# A Designed Minibinder on a PqqD Family Protein, Mutation by Mutation

The target is a PqqD family protein from the Asgard group.

Target sequence: MDLDVRPIHSGQRVGLELSRRQIVLKNEEGDTKEVAPLVYVVWRKCNSENTVNDLIEYCVDRTRKSKEFISGIVFDILKDLKNTGFLEY

Starting minibinder: NSSKERQKQFQKLIKKIIEIMKKEGPEAVIKAFDKIKDPEEKDDFFLAAFPAYGRAPSKKLAKDFKETLKILFKKDQ

In silico complex, binder last:
């Protein structure tokens, strides 16, 4: 994935599933998705102004994991959000 | 600041939120959140409140965090 790409999110935050500590998003097609709180904040930051590298560094700073580990996770998150209709890039 | 220092500061924020809840209760946590003006700092507080809930040392505190998160969630829009 190109680290200089600037993703843009779509959809809305519609609910909170506290039993699983998940935030519920709804896309423009009406599909819902439960995401972890960190994934939710990453999704909000996909506002065409943050690069993929910016998002990786954001996540690294809020975990106890290495950049190498987090990079792979962020790539998977962005791909999943795009494939389910919550992100474009 | 290094990434290691920023990681440490985030862990301290989680502990701080637990201590505010334990000593002063839900209204104090909500007030602390409302005082934050910097959007990134506000996002960090909201984000840290989830592991604070997960790490709550008693069922009473976990219940307090559950109710508090509902309120913070509505405000984060």
């Amino acid at each position: 994935m190109d680290l200089d790409v600037r993703p843009i999110h779509s959809g809305q935050r519609v609910g909170l599933e506290l039993s699983r500590r998940q935030i519920v998003l709804k896309n423009e097609e009406g599909d819902t998705k439960e995401v972890a709180p960190l994934v939710y904040v990453v999704w909000r930051k996909c506002n065409s102004e943050n690069t993929v590298n910016d998002l990786i560094e954001y996540c690294v700073d809020r975990t106890r994991k290495s950049k190498e580990f987090i990079s792979g996770i962020v790539f998977d998150i962005l791909k999943d959000l795009k494939n389910t209709g919550f992100l474009e890039y | 600041n290094s990434s290691k220092e920023r990681q440490k500061q985030f862990q301290k924020l989680i502990k701080k939120i637990i201590e505010i809840m334990k000593k002063e209760g839900p209204e104090a946590v909500i007030k602390a959140f409302d005082k934050i003006k910097d959007p990134e700092e506000k996002d960090d507080f909201f984000l840290a409140a989830f592991p604070a809930y997960g790490r709550a040392p008693s069922k009473k505190l976990a219940k307090d965090f559950k109710e508090t998160l509902k309120i913070l969630f509505k405000k984060d829009q």

Every structure here is a prediction, and every change in binding is a model's score of a predicted interface, not a laboratory measurement.

## Round 1: S3Q/Q11N/D44E

The starting design is the first incumbent, the design each new variant must beat. Together, these three mutations are computed to be strongly unfavorable, so the incumbent stays. On binder helix 1, S3 hydrogen-bonds to target D61, whereas Q3 rests against V60 instead. Q11 lies against target R64, a contact that N11 does not hold. On helix 3, E44 keeps both of D44's links, a hydrogen bond to Y58 and a salt bridge with R62. Nearby, Q7 loses its hydrogen bond to the backbone of K65. The loss of polar contacts along helix 1 may contribute, but the three changes cannot be separated.

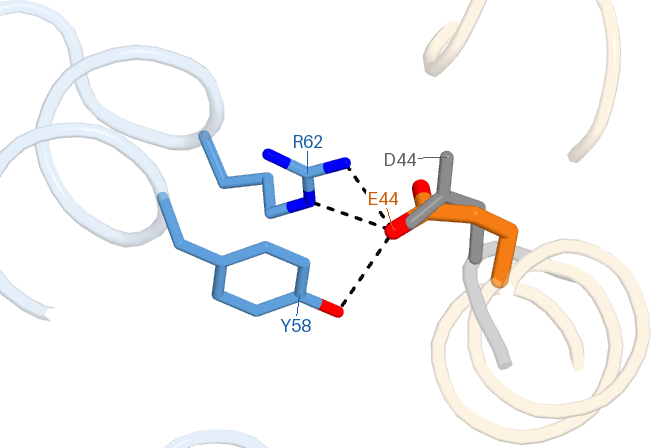
D44E, with the old side chain in gray, the new one in orange and the target's Y58 and R62 in blue. The close-ups each come from a single predicted structure, whose polar contacts are dashed; the text counts only contacts that most of the models share.

## Round 2: Q7E

The mutation is computed to be unfavorable, and the incumbent is kept. Q7 sits on helix 1, where its side chain hydrogen-bonds to the backbone of target V60, T63 and K65 while touching D61 and T63. E7 gives up those side-chain bonds. It gains a salt bridge with R64, and its own backbone now bonds to the backbone of D61. One new charge pair probably does not repay the loss of several hydrogen bonds, even beside a basic residue.

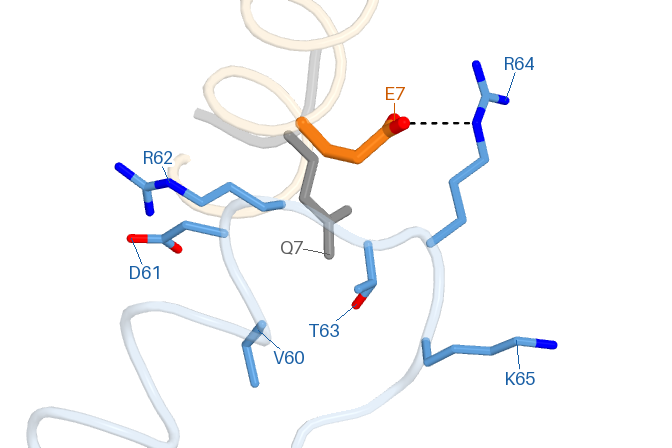
Q7E beside the target's V60, D61, R62, T63, R64 and K65.

## Round 3: P51A

This one is computed to be favorable, and A51 is carried forward in a new incumbent. Position 51 lies in helix 3 but has no lasting contact with the target, either as proline or as alanine. The interface contacts therefore do not explain the gain. A plausible reason lies inside the binder: alanine suits a helix better than proline, which cannot supply the usual backbone hydrogen bond.

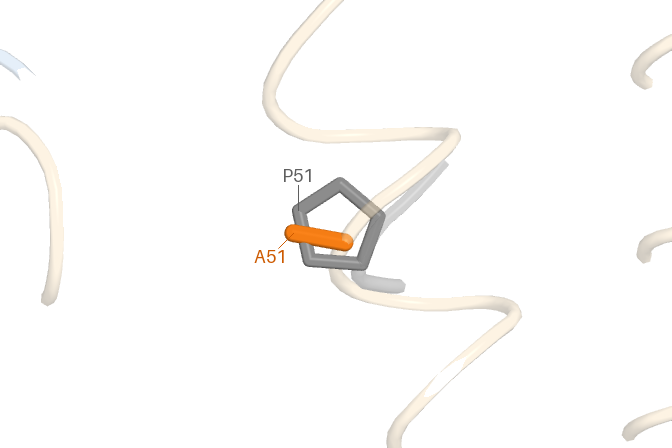
P51A, with no target residue close enough to be drawn.

## Round 4: Q11F

Placing phenylalanine at position 11 of helix 1 is computed to be unfavorable, so Q11 remains. F11 still lies against target R64 and adds contact with T63. Elsewhere, F50 reaches L18, but Q7 loses its contact with T63 and its hydrogen bond to the backbone of K65. The larger aromatic ring may disturb its polar neighbor, making the extra contact a poor bargain.

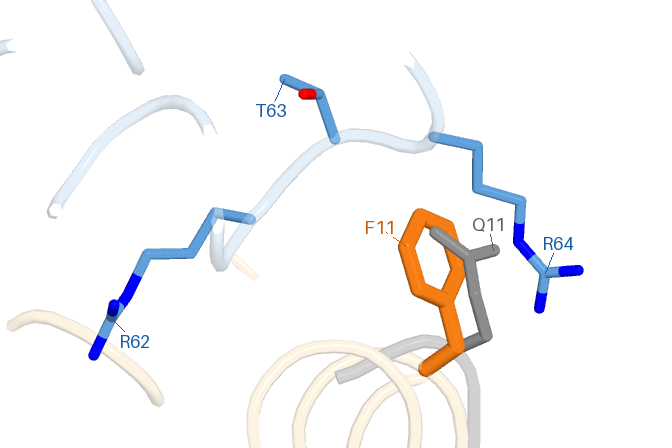
Q11F beside the target's R62, T63 and R64.

## Round 5: E40L/D43I/F50W

The triple mutant is computed to be strongly unfavorable, and the incumbent stands. All three positions are on helix 3. In the incumbent, E40 touches target Y58 and forms a salt bridge with R62, D43 touches V41 and pairs with R44, and F50 lies against L16, R21 and P37. The model finds no placement of the variant that it trusts, so there are no new contacts to interpret. Replacing two acids with greasy side chains beside basic target residues is a likely liability, though the share due to each mutation is unknown.

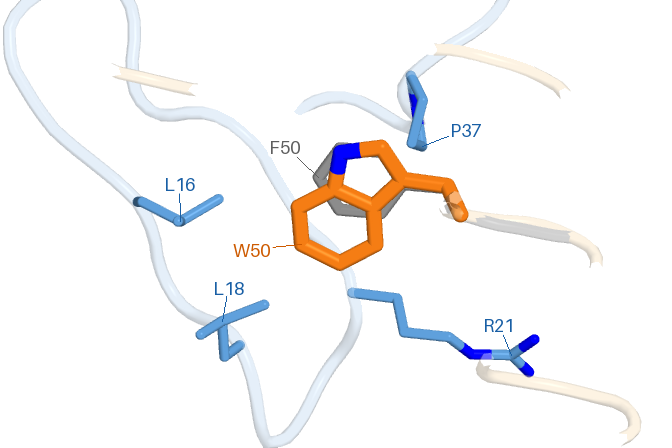
F50W laid onto the incumbent's pose, near the target's L16, L18, R21 and P37.

## Round 6: D44P

Proline at position 44 is computed to be strongly unfavorable, and D44 is retained. On helix 3, D44 hydrogen-bonds to target Y58 and forms a salt bridge with R62; P44 only grazes the two. S3 also loses its hydrogen bond to D61, and F50 its contact with L16. There are gains: L47 reaches R62, F50 reaches L18, and the side chain of Y53 bonds to the backbone of L18. These apparently do not make up for losing an acid that faces an arginine.

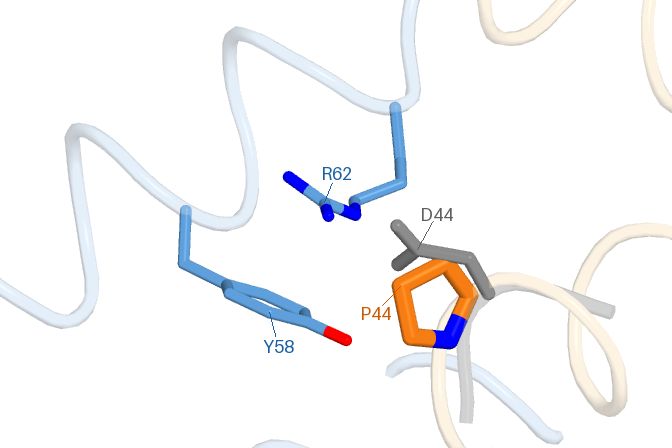
D44P beside the target's Y58 and R62.

## Round 7: F46E

Here a helix 3 aromatic becomes an acid, a change computed to be unfavorable; the incumbent is unchanged. F46 lies against target I23 and Y40. E46 exchanges those contacts for a salt bridge with R44. Around it, D43 gains a salt bridge with K45, L47 touches R62, and F50 shifts from L16 toward L18 while keeping other contacts. The added charge pairing seems not to compensate for the lost nonpolar contact.

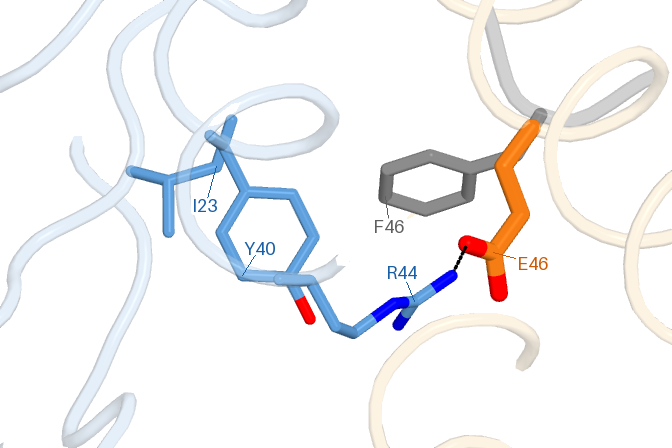
F46E beside the target's I23, Y40 and R44.

## Round 8: F10W

Tryptophan for phenylalanine at position 10 is computed to be unfavorable, leaving F10 in place. Both rings lie against target R62 from helix 1, so the direct contact survives. The surroundings change more: Q7 loses its contact with T63 and its hydrogen bond to the backbone of K65, and D43 loses V41. New contacts from F50 to L18 and F73 to V14 do not offset this in the prediction. The larger ring may simply fit less well.

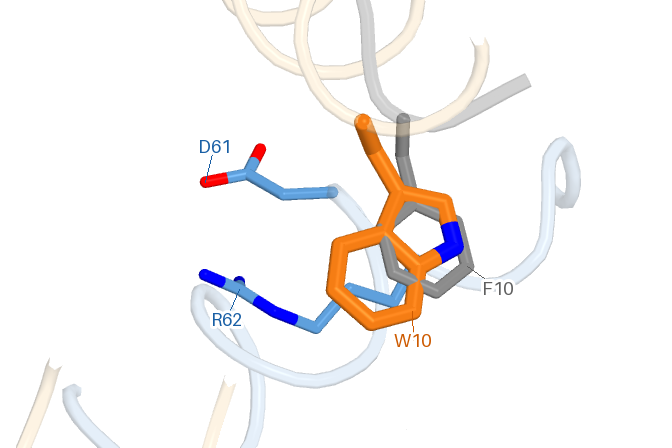
F10W beside the target's D61 and R62.

## Round 9: Y53V

Valine at position 53 is computed to be unfavorable, and Y53 stays in the incumbent. From helix 3, both side chains lie against target R21, and no other listed contact changes. The likely difference is quality rather than number of contacts: valine is smaller and lacks the aromatic ring that can cover an arginine.

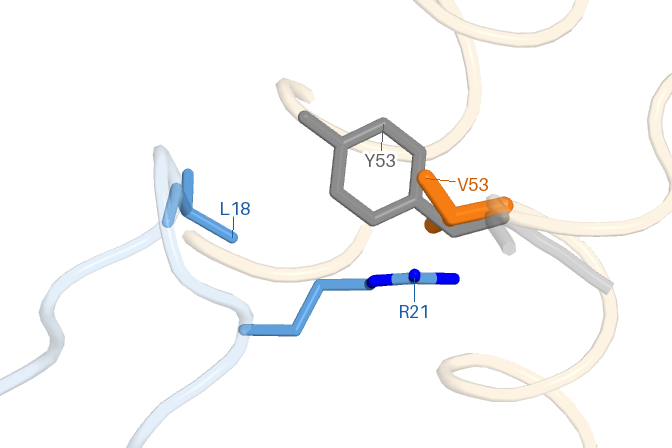
Y53V beside the target's L18 and R21.

## Round 10: G54L

Leucine at position 54 is computed to be strongly unfavorable, so the glycine is kept. G54, on helix 3, only grazes target R21, whereas L54 lies firmly against it, and F50 gains contact with L18. The contacts alone would suggest an improvement, so they do not explain the result. The bulk of leucine may carry a cost that a contact list does not show.

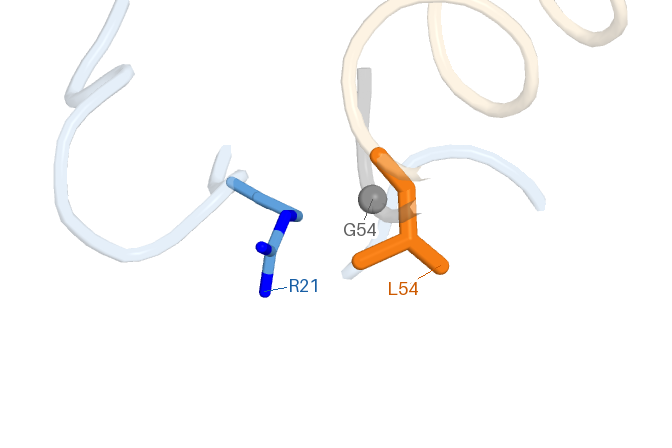
G54L beside the target's R21.

## Round 11: S3F

Near the start of helix 1, S3F is computed to be unfavorable, and the incumbent holds. S3 makes a hydrogen bond to target D61. F3 loses it and rests against V60 instead. A large, greasy ring is probably a poor match for a spot next to an acidic residue.

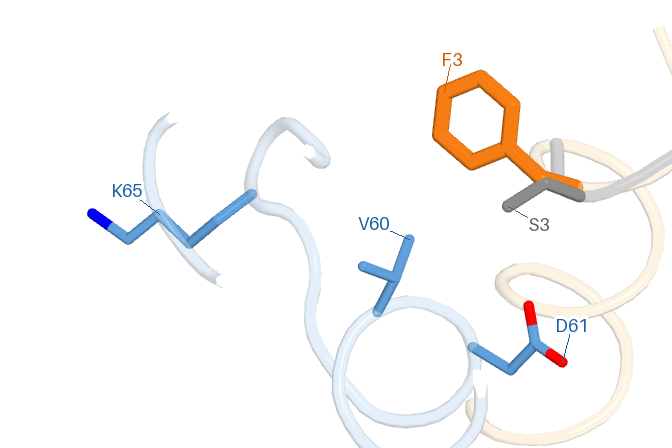
S3F beside the target's V60, D61 and K65.

## Round 12: F73L

Trimming this helix 4 aromatic to leucine is computed to be strongly unfavorable, and F73 remains. F73 lies against target R13, G15, L16 and I23, and its backbone hydrogen-bonds to R13. L73 keeps that backbone bond and the contacts with R13 and L16, and adds Y40, but loses G15 and I23. Elsewhere, Q7 loses its bond to the backbone of K65 and F50 its contact with L16, while D43 gains a salt bridge with K45. The smaller side chain probably fills this site less completely.

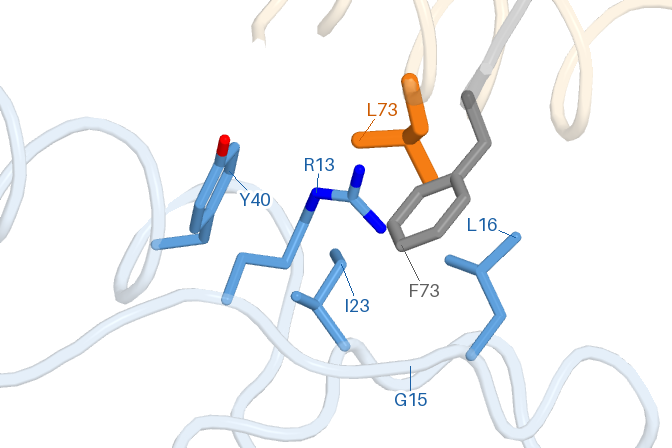
F73L beside the target's R13, G15, L16, I23 and Y40.

## Round 13: S3T/G54A/D76Y

The combination is computed to be favorable, and all three mutations enter the new incumbent. T3 only grazes target V60 and D61, without serine's hydrogen bond to D61. A54 rests against R21. In the loop after helix 4, D76 has salt bridges with R13 and R44 and a hydrogen bond to Y40; Y76 replaces them with contact against Y40 and R44 and a backbone hydrogen bond to R13. D43 switches its salt bridge from R44 to K45, and F46 loses I23. Tyrosine's broad aromatic surface may repay the lost charge pairs, but no single mutation can be given the credit.

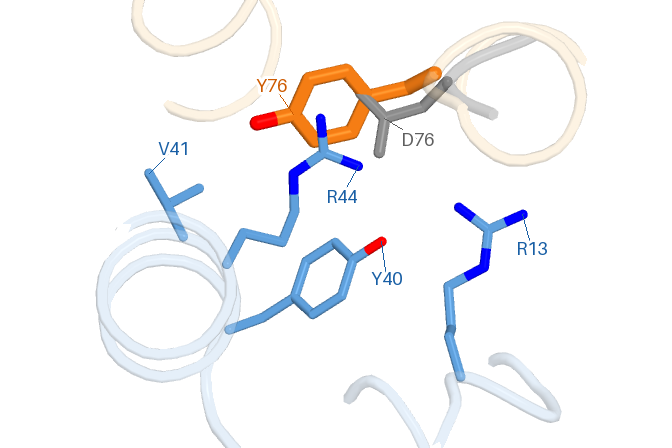
D76Y beside the target's R13, Y40, V41 and R44.

## Round 14: Q7E/L47N/F50I

This set is computed to be strongly unfavorable, and the incumbent is retained. Q7 bonds to the target backbone at V60, T63 and K65. On helix 3, L47 lies against P37, L38, V41 and Y58, and F50 against L16, R21 and P37. The variant has no reliably predicted placement, so its own contacts cannot be read. A polar asparagine is a doubtful partner for the mostly nonpolar surface around L47, but the three effects remain tangled.

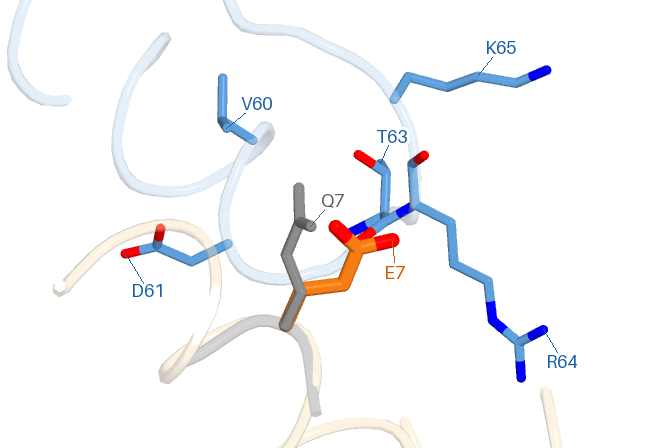
Q7E laid onto the incumbent's pose, near the target's V60, D61, T63, R64 and K65.

## Round 15: D43T

Replacing this helix 3 acid with threonine is computed to be neutral, neither favorable nor unfavorable, so the incumbent stays. T43 keeps the contact with target V41 but loses D43's salt bridge with K45. F46 regains I23, while Q11 loses its hydrogen bond to R64, E40 its contact with Y58, and F50 its contact with R21. The salt bridge at position 43 appears to be worth little overall.

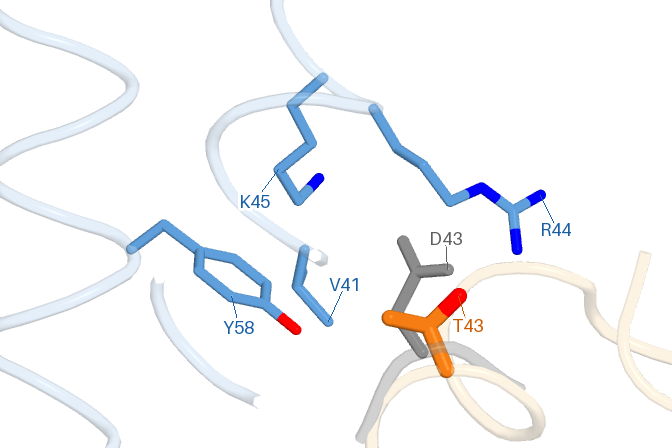
D43T beside the target's V41, R44, K45 and Y58.

## Round 16: E40R/L47E/Y76F

Together these are computed to be strongly unfavorable, and none is adopted. In the incumbent, E40 pairs with target K45 and touches Y58, L47 covers P37, L38, V41 and Y58, and Y76 lies against Y40 and R44. No dependable pose emerges for the variant. Two of the changes look risky on charge alone, since R40 would bring a positive charge toward a lysine and E47 would bring a charge to a largely nonpolar patch. Their separate effects are not known.

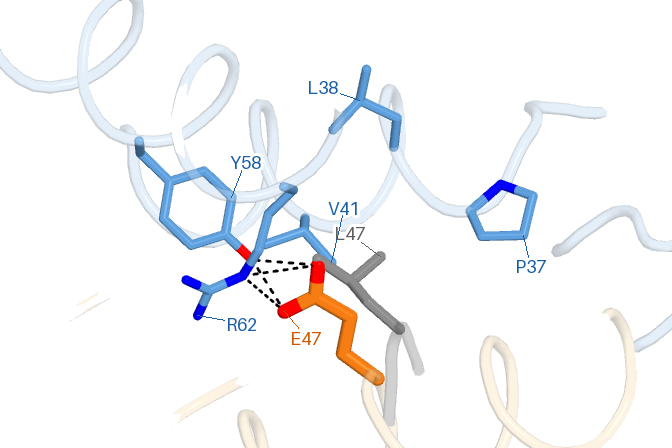
L47E near the target's P37, L38, V41, Y58 and R62.

## Round 17: Q11A/K66P/Y76H

The trio is computed to be unfavorable, leaving the incumbent as it was. A11 only grazes target R64, where Q11 makes a hydrogen bond and close contact. On helix 4, P66 similarly loses most of K66's contact with L18. H76 keeps Y76's contacts and backbone bond to R13, and adds a hydrogen bond to Y40. E40 changes salt-bridge partner from K45 to R62. The weakened contacts at positions 11 and 66 are the likelier problem, though neither is tested alone here.

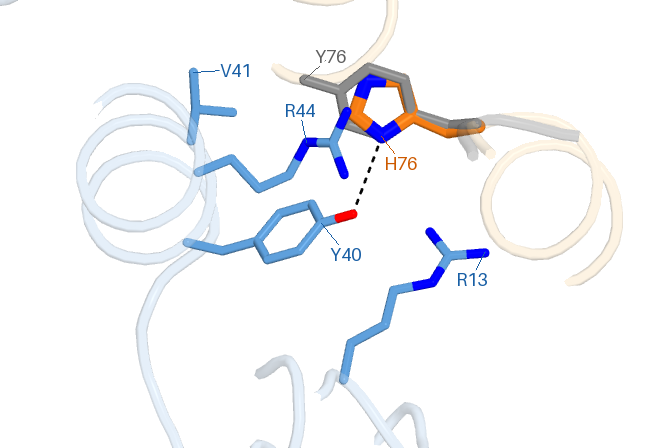
Y76H beside the target's R13, Y40, V41 and R44.

## Round 18: Q11M

Methionine at position 11 is computed to be neutral, and Q11 is kept. M11 still lies against target R64 but cannot make glutamine's side-chain hydrogen bond. Contact by its long, flexible side chain may roughly balance that loss.

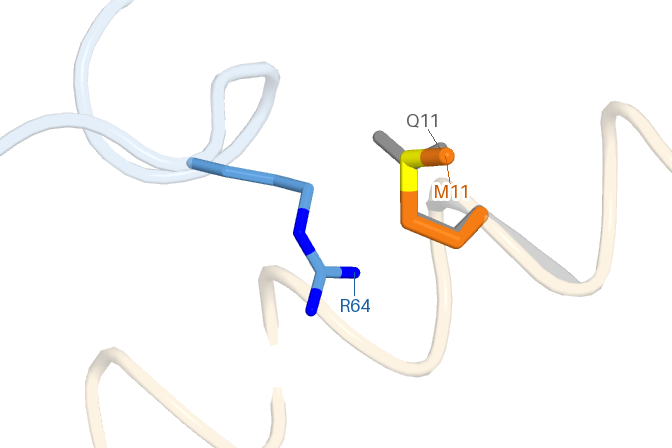
Q11M beside the target's R64.

## Round 19: Q7M/Q11M/F46K

This combination is computed to be strongly unfavorable, and the incumbent stands. M7 loses all of Q7's hydrogen bonds to the target backbone and touches only R64. M11 also touches R64. On helix 3, K46 merely grazes Y40, which F46 covers. D43 returns to R44, and both F73 and the backbone of Q77 gain contact with Y40, but F50 loses L16 and F73 loses G15. Since Q11M alone is neutral, the trouble more likely involves Q7M, F46K or the combination.

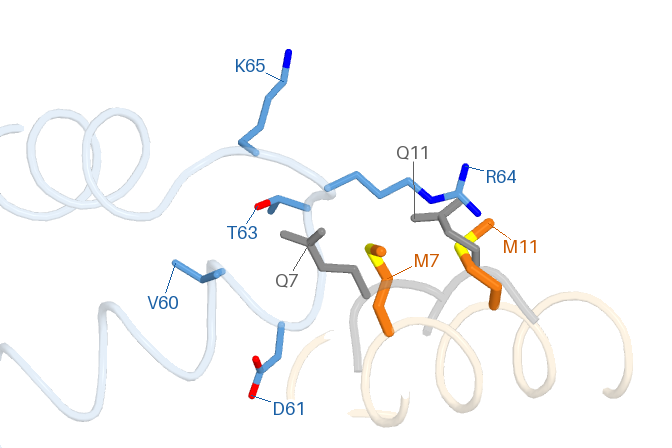
Q7M and Q11M beside the target's V60, D61, T63, R64 and K65.

## The Final Design

The best design is the incumbent from round 13, carrying S3T, P51A, G54A and D76Y. Its binding is predicted to be far better than the starting design's, and its modelled interface is confident.

Final minibinder: NSTKERQKQFQKLIKKIIEIMKKEGPEAVIKAFDKIKDPEEKDDFFLAAFAAYARAPSKKLAKDFKETLKILFKKYQ

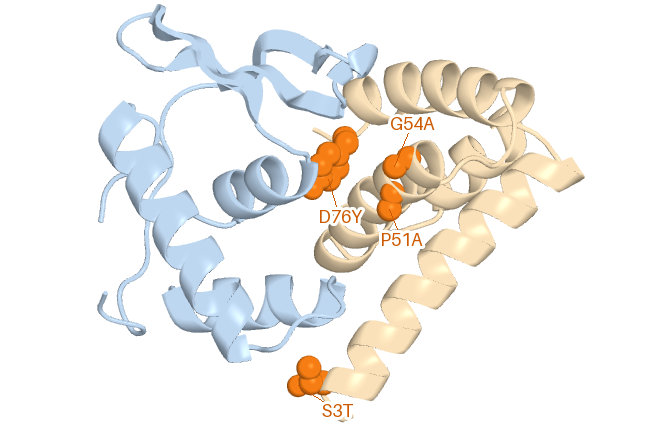
The whole final complex, with the target in pale blue, the binder in pale orange and the side chains that differ from the start as orange spheres.

## What This Target Wants from a Binder

The predictions favor a binder that combines aromatic and nonpolar contacts with well-placed polar groups, on a target surface rich in arginine and lysine.

On helix 1, position 7 favors glutamine, whose side chain bonds to the target backbone; glutamate is unfavorable alone, and methionine appears only in a poor combination. Position 10 favors phenylalanine over tryptophan. Position 11 accepts glutamine or methionine against R64, but not phenylalanine. Position 3 disfavors phenylalanine, while threonine is acceptable within a favorable set.

On helix 3, an acid at position 44 suits Y58 and R62, and proline there is to be avoided. The acid at position 43 looks dispensable. Position 46 favors an aromatic over glutamate, and position 53 favors tyrosine over valine at R21. Position 54 should stay small: leucine is strongly unfavorable, though alanine's own contribution is unproven. L47 and F50 cover nonpolar parts of the target, but their replacements were tried only in combinations, so their importance is likely rather than isolated. Away from the interface, alanine is favored over proline at position 51.

On helix 4, phenylalanine at position 73 is strongly favored over leucine. In the loop beyond, tyrosine at 76 belongs to a favorable set, but its separate value is unresolved.

The broader lesson is that a new contact or salt bridge is not automatically a gain. In these predictions, it often fails to repay the hydrogen bonds or aromatic contacts it displaces.